# Nanobody design against a bacterial HicA family toxin

The target is a HicA family toxin, the toxic partner in a bacterial type II toxin-antitoxin system. The sequence used here may cover only one domain of the protein.

Target sequence: MARLPVCSGEEAVRAFVRAGWQLARQKGSHLSLTKPGNPNVLTVPLHRELDRGLLRALIRKAGLTVEEFEKLLR

The binder is a nanobody (VHH) of 125 residues, numbered sequentially along the chain and not by an antibody scheme.

Starting design: EVQLVESGGGLVQPGGSLRLSCAASGVTYSVIIEGWFRQAPGKGREFVATHSNIGGKSRTNYADSVKGRFTISRDNAGNSVYLQMNSLRAEDTAVYYCLFIVENPKNPYDVRFYWGQGTQVTVSS

This is the structural model for those sequences.
Amino acid sequence: MARLPVCSGEEAVRAFVRAGWQLARQKGSHLSLTKPGNPNVLTVPLHRELDRGLLRALIRKAGLTVEEFEKLLR
Amino acid sequence: EVQLVESGGGLVQPGGSLRLSCAASGVTYSVIIEGWFRQAPGKGREFVATHSNIGGKSRTNYADSVKGRFTISRDNAGNSVYLQMNSLRAEDTAVYYCLFIVENPKNPYDVRFYWGQGTQVTVSS
């Protein structure tokens, strides 16, 4: 089982974009992403290090395993 | 490659003005977000102002603390972004970072972030 990586909001956004999510809106320090055919919206703060509970929730909402997410960070 | 060069920071008295500039070179992708964040000592990075153009919709956003005092603008080529800061206060003291988020027009899954190195703004009597 892959460990949850430590990553920034920027790194998470890049990974989600590579997984088919698109930037849809910017509000304050937060970027919202959507994916065609998916009702979820990912809201990612542009922090240097994301809260780990938040990151885990975002990965789950994106329909990814931690392992899949980690590969997208590379 | 893409490089961001920030300028215009400095020491200014309360009530004064500064104009920050951020010049991007080597940008071949479409700029979809450009703007300014700041970080005061001991605090996290804070949103200041952005201009976004996502899906053909143009928006300008300001933090509540700077509305009416700061104005973001950009040149016609889209390679530079500016922050006019008026009526400066001690609470505006921070390192200011410019941000460009760009998208490959031929591959929407290729999105890049570029941050400047920061320029110090100090508001002190």

The target site spans a helix (E10, V13, R14, V17, R18), strands (L23 to Q26, and L31) and loops (G20, G28, S29, and L46 to R48). All structures and binding outcomes here are computed predictions, and none is a laboratory measurement.

In the starting design, the binder's I33, T50 and N61 gather around target Q26, the latter two forming hydrogen bonds with it. Binder I54 lies against target A24 and R25, while the framework's F37 and F47 cover the target's G28–S29 loop. From CDR3, Y109, V111 and F113 reach the target helix, where the framework's W115 hydrogen-bonds to E10. A script chooses the edits, and each variant is built on and compared with the best design so far.

## Variant 1: I32T, I33S, T50S, I54F

The predicted affinity with I32T, I33S, T50S and I54F is severely compromised. Beforehand, CDR1's I32 grazes target L23, I33 and CDR2's T50 rest against target Q26, and I54 covers target A24 and R25. The variant has no reliable bound pose, so its new contacts cannot be read. Exchanging two isoleucines for small polar residues may strip away useful nonpolar surface, but no single edit can be blamed. The starting design stays.

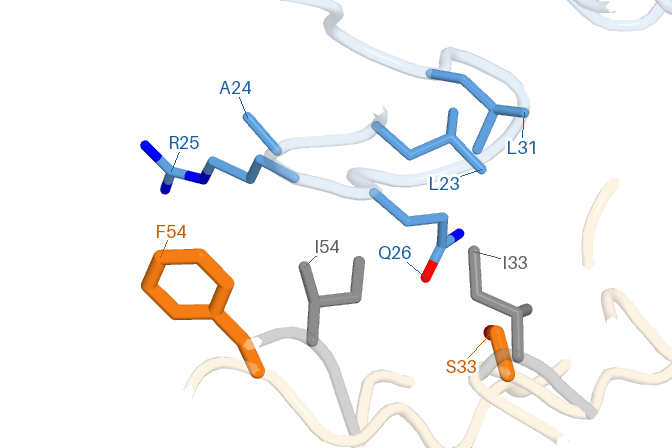
Binder edits I54F and I33S near target L23, A24, R25, Q26 and L31, with the variant laid onto the earlier pose, old side chains in gray, new ones in orange and target residues in blue. In every panel, a dashed line is a polar contact in that particular model; the description keeps to bonds found in a majority of the models.

## Variant 2: E34R

Adding E34R to the binder should make binding tighter. This CDR1 position makes no lasting contact with the target as either glutamate or arginine, and elsewhere binder F37 loses touch with target S29. The contacts do not explain the gain, though the charge reversal might act indirectly through neighboring binder residues. E34R is carried forward.

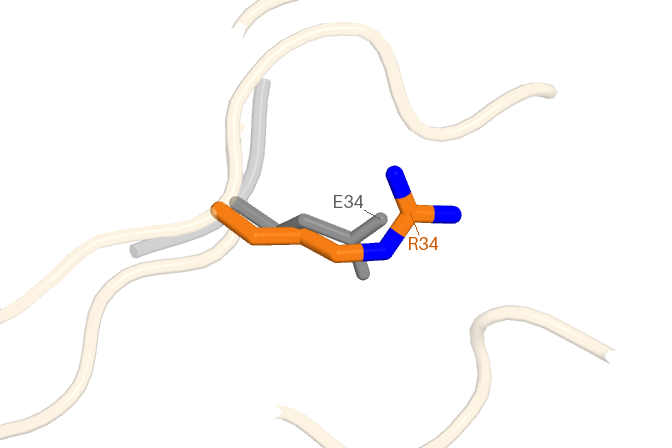
Binder edit E34R, with no target residue close enough to be drawn.

## Variant 3: I33M, I54E, Y109L, V111Y

With I33M, I54E, Y109L and V111Y, the binder is predicted to fall far short of the best design so far. All four positions touch the target beforehand: I33 at Q26, I54 at A24 and R25, Y109 along G20 to Q22 with a hydrogen bond to Q22, and V111 at V17 and L23. Afterward, no dependable pose emerges.

Leucine cannot make tyrosine's side-chain hydrogen bond, glutamate puts charge where a hydrocarbon sat, and tyrosine needs much more room than valine. Any of these could contribute, and all four edits are dropped.

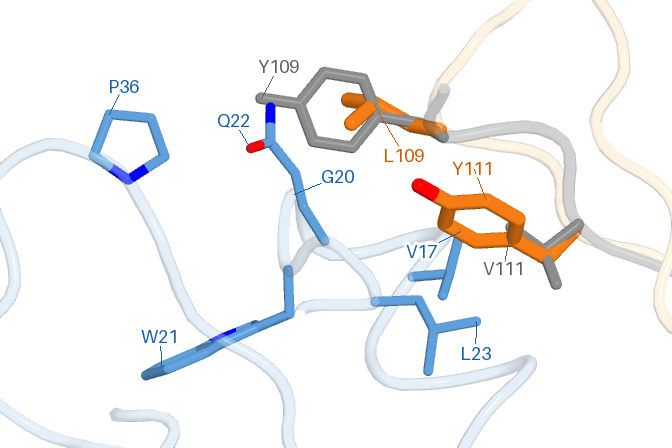
Binder edits Y109L and V111Y beside target V17, G20, W21, Q22, L23 and P36.

## Variant 4: S30G

S30G renders the binder far less potent at binding the target in the prediction. S30 sits in CDR1 without any consistent target contact, yet the glycine variant cannot be placed on the target with confidence. Glycine allows more backbone freedom, so it may loosen the loop that presents binder I32 and I33. S30 stays.

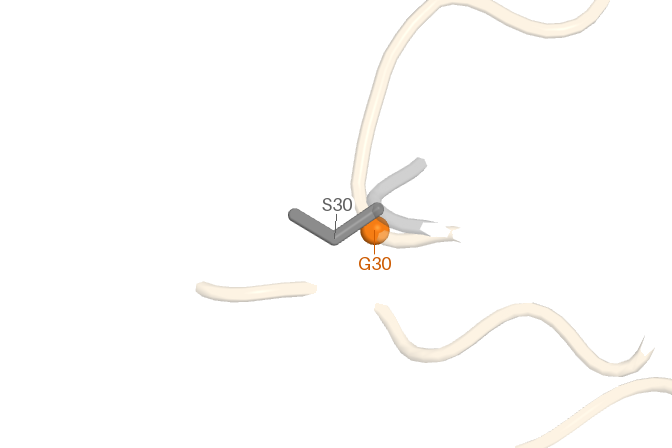
Binder edit S30G, with the variant laid onto the earlier pose and no target residue near enough to be drawn.

## Variant 5: P108I

For P108I, the predicted binding is greatly weakened relative to the best design so far. The CDR3 proline only brushes target V17 and Q22. Isoleucine settles more fully against Q22, but binder N61 loses its hydrogen bond to target Q26. Proline restricts the backbone and may hold CDR3 in a shape worth more than the closer local contact. P108 stays.

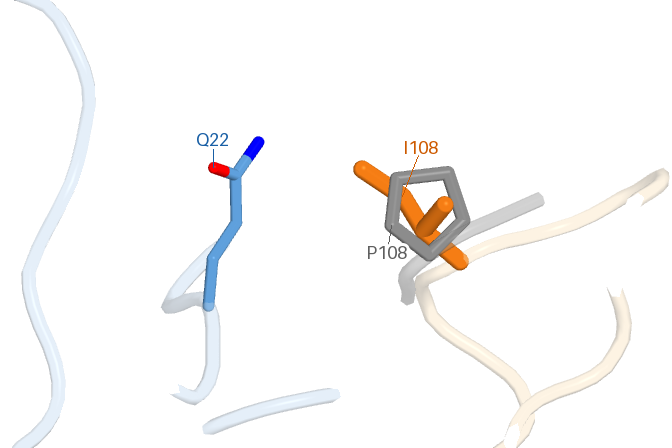
Binder edit P108I next to target Q22.

## Variant 6: I32L, T50L

With I32L and T50L, the binder is expected to bind more tightly. Locally, both edits seem to give something up: L32 has a lighter touch on target L23 than I32 had, and L50 stays against target Q26 but loses threonine's hydrogen bond.

The gains appear in the framework, where F37 returns to target S29 and Q39 forms a hydrogen bond to target R48, although binder R45 also approaches the like charge of R48. A small shift in how the nanobody sits may account for the result. Both edits are carried forward, with their separate effects unknown.

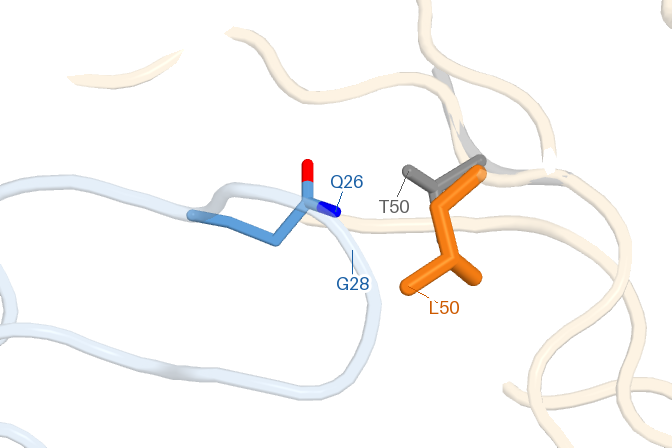
Binder edit T50L beside target Q26 and G28.

## Variant 7: I101M

The predicted affinity with I101M is heavily compromised. I101, in CDR3, lightly contacts a nonpolar patch formed by target L23, L31 and L46, and the methionine variant yields no trustworthy pose. Methionine is also nonpolar, so that property alone is evidently insufficient here. Its flexible, unbranched chain may support the interface less well. The edit is discarded.

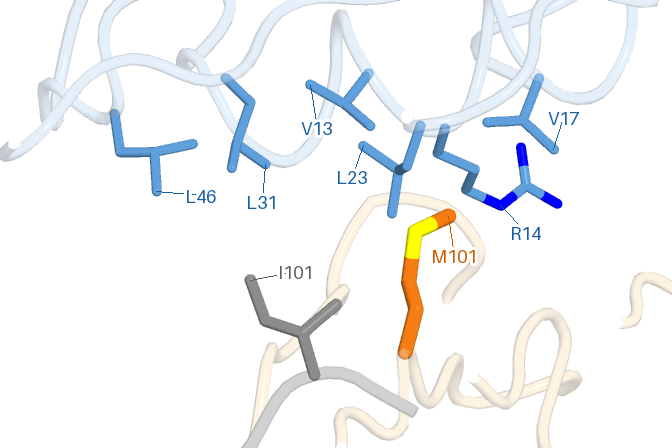
Binder edit I101M with target V13, R14, V17, L23, L31 and L46.

## Variant 8: S52G

Adding S52G should make binding much weaker. S52, in CDR2, both lies against target Q26 and hydrogen-bonds to it, whereas glycine offers only a backbone hydrogen bond. Binder N61 gains contact with target G28, but F37 leaves target S29, Q39 loses its bond to target R48, and F113 leaves target L31. Losses this widespread suggest that the small serine side chain helps seat the whole binder. S52 stays.

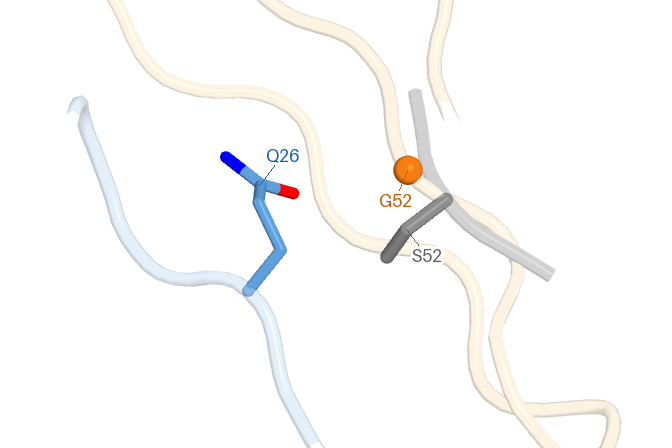
Binder edit S52G next to target Q26.

## Variant 9: L50T, N53Y, K57R, E103Q

The variant with L50T, N53Y, K57R and E103Q is predicted to outperform the best design so far. Returning position 50 to threonine restores its hydrogen bond to target Q26 while keeping close contact. Positions 53 and 57 in CDR2 and 103 in CDR3 have no persistent target contact before or after.

Elsewhere, binder N61 moves its backbone-directed hydrogen bond from target G28 to Q26, I101 closes on target L31, and I54 loses target R25. Better pairing with the Q26 amide is a plausible reason for the gain, but the other three edits could act indirectly. All four are carried forward.

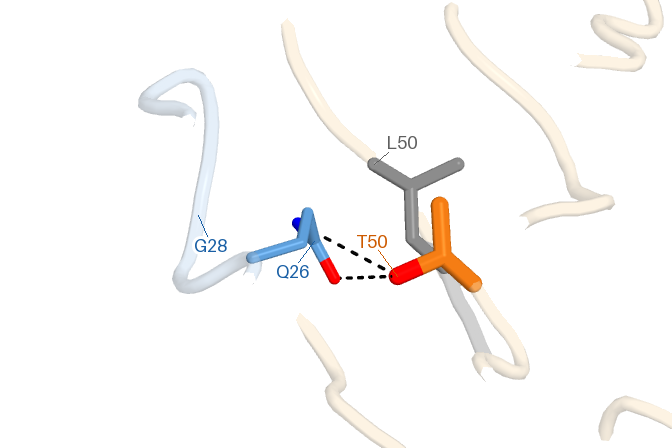
Binder edit L50T beside target Q26 and G28.

## Variant 10: I33F

I33F is predicted to render the binder less potent at binding the target. Phenylalanine rests against target Q26 as isoleucine does, but binder N61 loses its hydrogen bonding to that residue, including to its backbone. The larger ring may crowd Q26 and disturb its polar partners. I33 stays.

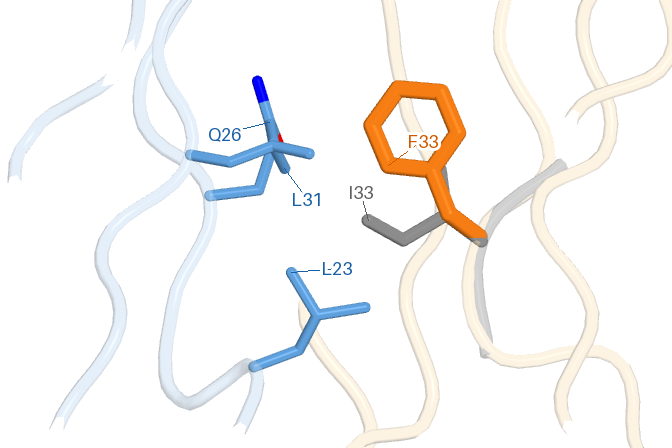
Binder edit I33F among target L23, Q26 and L31.

## Variant 11: L32Q, T50G, R59K, L99P

For L32Q, T50G, R59K and L99P, the prediction is much weaker binding than the best design so far. Q32 still lies against target L23, but brings a polar amide to a nonpolar surface. G50 loses the hydrogen bond to target Q26 and hardly reaches it. Binder N61 also loses a bond to Q26, while gaining one to the backbone of target G28.

K59, in CDR2, no longer sits near the like charge of target R25, and P99, at the base of CDR3, gives up leucine's faint contact with target L46. The thinner contact around Q26 or backbone strain from proline could each contribute. None of the edits is kept.

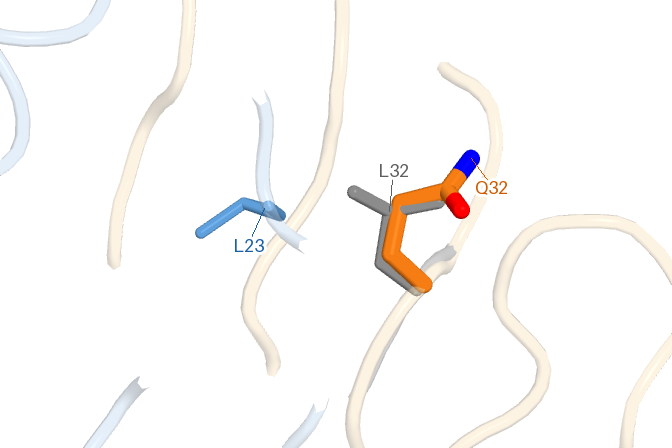
Binder edit L32Q next to target L23.

## Variant 12: I54F, R59K, Y109N, F113M

With I54F, R59K, Y109N and F113M, the binder is expected to bind far less tightly. F54 adds target R25 to isoleucine's contacts with L23 and A24, while K59 again moves clear of R25. In CDR3, Y109's contact with target R18 and G20 shrinks to asparagine's glancing touch on V17 and G20. M113 keeps target E10, V13 and L46 but loses L31, and binder N61 loses its bond to the backbone of target Q26.

Removing two aromatic rings from the helix side is a plausible cause, though it is not isolated. The set is dropped.

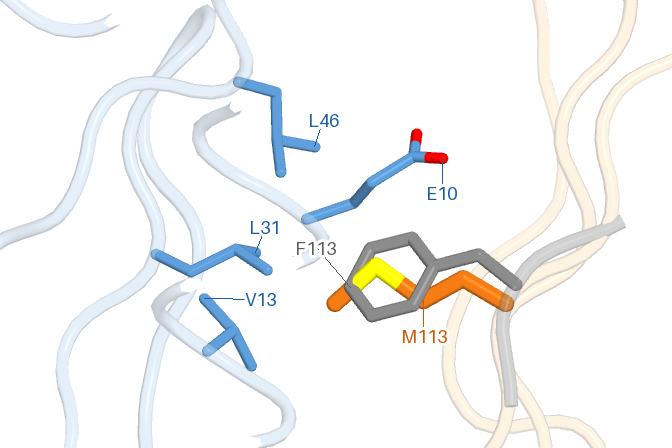
Binder edit F113M with target E10, V13, L31 and L46.

## Variant 13: I101Y

The predicted affinity with I101Y is improved. Isoleucine lies against target L31, whereas tyrosine reaches target L23. Binder I33 also gains L23 and I54 regains target R25, while Y109 loses target R18.

Target L23 is now surrounded by binder L32, I33, I54 and Y101. A rigid ring may complete this nonpolar cluster in a way that isoleucine and the flexible methionine cannot. I101Y is carried forward.

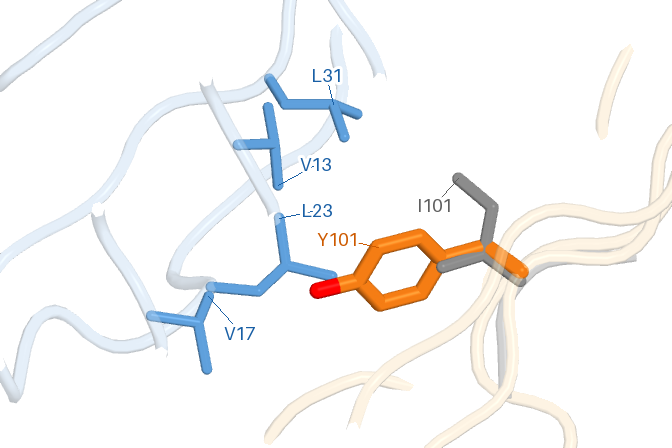
Binder edit I101Y with target V13, V17, L23 and L31.

## Variant 14: T50L, L99I, Y101R, Y109I

Adding T50L, L99I, Y101R and Y109I should make binding much weaker. R101 forms a salt bridge with target E10 and a hydrogen bond to target Q26, but leaves L23, as do binder L32 and I33. L50 touches target Q26 and G28 without threonine's hydrogen bond. I99 loses the light contact with target L46, I109 meets target V17 and R18 in place of G20, and binder Q39 loses its bond to target R48.

The new polar contacts apparently fail to offset the losses, among which the cluster around L23 stands out. The four edits cannot be separated, and all are dropped.

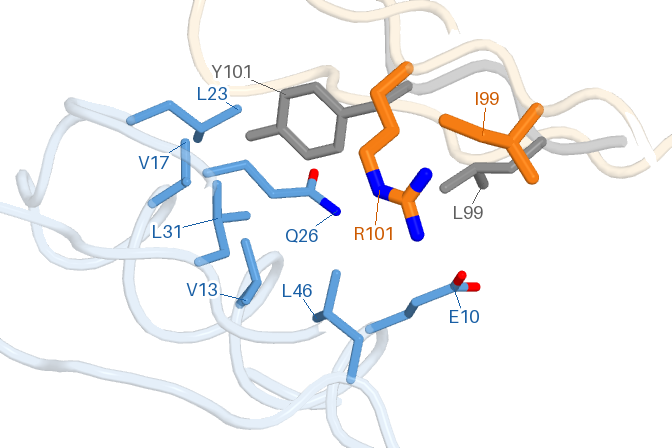
Binder edits Y101R and L99I with target E10, V13, V17, L23, Q26, L31 and L46.

## Variant 15: R59L, Y101W

The variant with R59L and Y101W is predicted to underperform the best design so far by a wide margin. L59 removes the positive charge near target R25 and makes no lasting contact. W101 reaches more of the target than tyrosine does, adding E10, V13 and L31 to L23. However, binder L32 leaves target L23, F37 leaves target S29, and R45 loses a hydrogen bond to the backbone of target L46.

Tryptophan may be bulky enough to push other contacts apart, though losing R59 could also matter. Neither edit is kept.

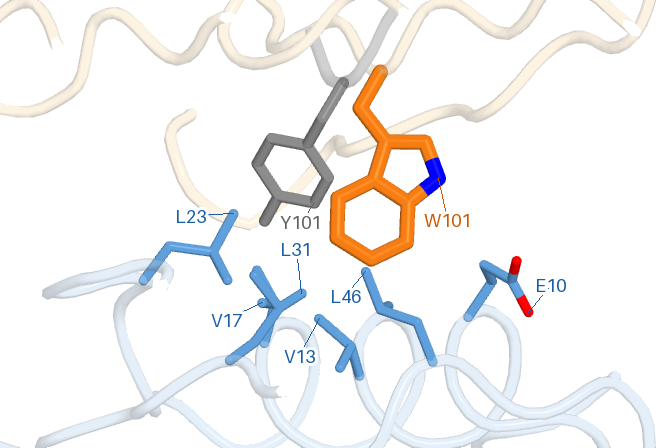
Binder edit Y101W with target E10, V13, V17, L23, L31 and L46.

## Variant 16: L99M

L99M renders the binder neither more nor less potent at binding the target in the prediction. Leucine and methionine both just skim target L46, and so light a contact seems to tolerate either nonpolar chain. L99 stays.

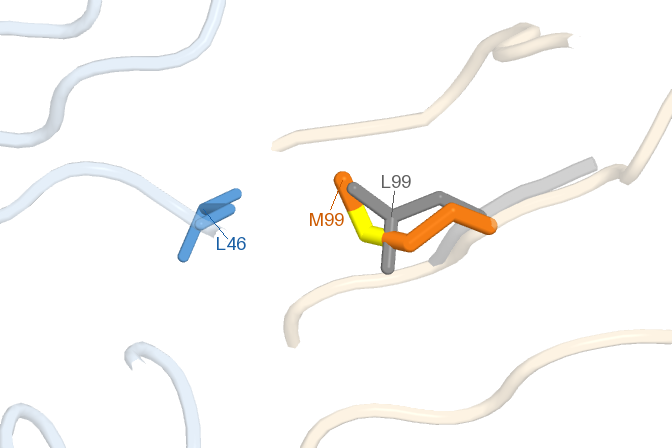
Binder edit L99M near target L46.

## Variant 17: L32M

For L32M, the predicted binding is essentially unchanged relative to the best design so far. Methionine lies against target L23 just as leucine does, which suggests that a nonpolar chain of about this size is enough. L32 stays.

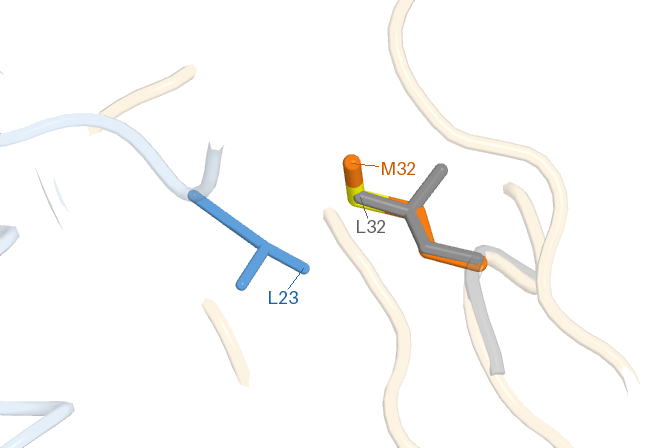
Binder edit L32M next to target L23.

## Variant 18: T50S

With T50S, the binder is expected to bind about as tightly. Serine keeps the hydrogen bond to target Q26 and gives up threonine's additional close packing, so the methyl group appears dispensable in this design. T50 stays.

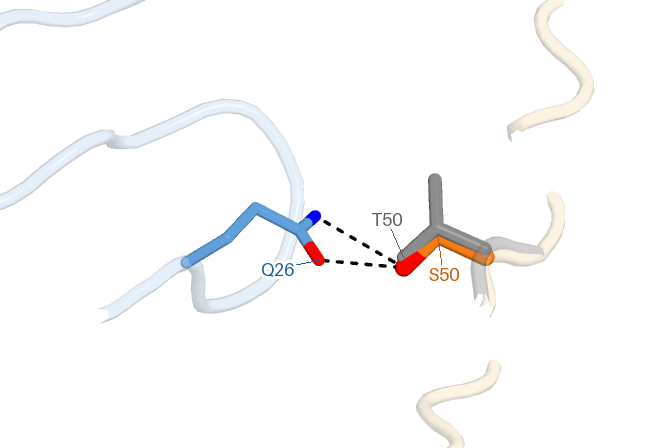
Binder edit T50S next to target Q26.

## Variant 19: I54F

The predicted affinity with I54F is essentially unaltered. Phenylalanine retains target L23, A24 and R25 and adds Q26, while binder R59 moves away from R25. The larger footprint brings no clear benefit, and I54 stays.

This result also suggests that I54F is not the main problem in variants 1 and 12. With T50S tolerated too, suspicion in variant 1 falls on I32T and I33S, although the surrounding sequence differs.

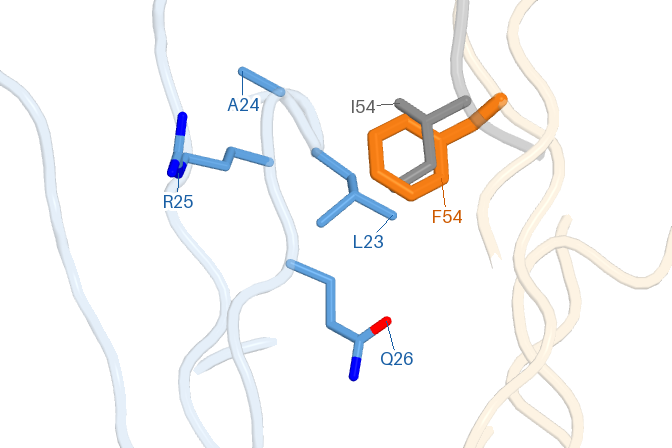
Binder edit I54F along target L23, A24, R25 and Q26.

## The final design

The best design overall is variant 13, which carries I32L, E34R, N53Y, K57R, I101Y and E103Q relative to the start. It is predicted to bind far better than the starting design, and its interface is modelled with confidence.

Final design: EVQLVESGGGLVQPGGSLRLSCAASGVTYSVLIRGWFRQAPGKGREFVATHSYIGGRSRTNYADSVKGRFTISRDNAGNSVYLQMNSLRAEDTAVYYCLFYVQNPKNPYDVRFYWGQGTQVTVSS

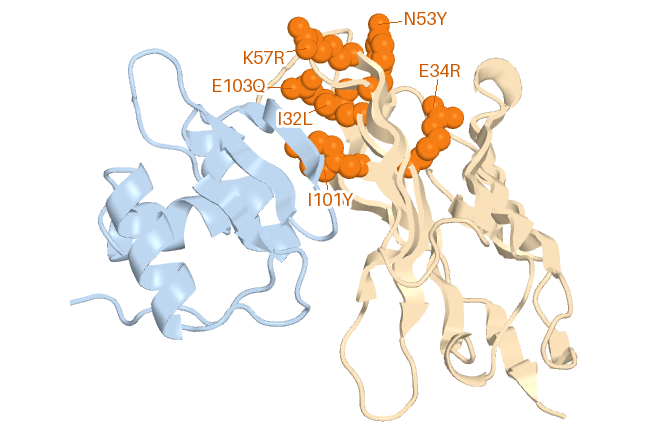
The whole final complex, with the target in pale blue, the binder in pale orange and the side chains that differ from the start as orange spheres.

## What this target wants from a binder

The predictions favor nonpolar cover for target L23, supplied by binder positions 32, 33, 54 and 101. Leucine or methionine serves at 32, and isoleucine or phenylalanine at 54. Position 33 prefers isoleucine to phenylalanine, and tyrosine does best at 101. Around target Q26, they favor small hydroxyl side chains: threonine or serine at 50, and serine at 52. Leucine at 50 does appear in one improved variant, so that hydrogen bond is not indispensable.

On the helix side, the favored design places Y109 at target G20, V111 at V17, and F113 across E10, V13, L31 and L46, though none of these is edited alone. The framework matters to the modelled interface too. F37 and F47 cover the target's G28–S29 loop, Q39 hydrogen-bonds to R48, and W115 and R45 meet E10 with a hydrogen bond and a salt bridge. Arginine is favored over glutamate at binder position 34, for reasons the contacts do not show.

The predictions argue against glycine at 30 or 52, isoleucine in place of P108, and methionine at 101. Arginine and tryptophan at 101 are suspect, as is replacing R59, but these appear only alongside other edits. Above all, they disfavor edits that add contact at one residue while loosening the binder's hold on the rest of the site.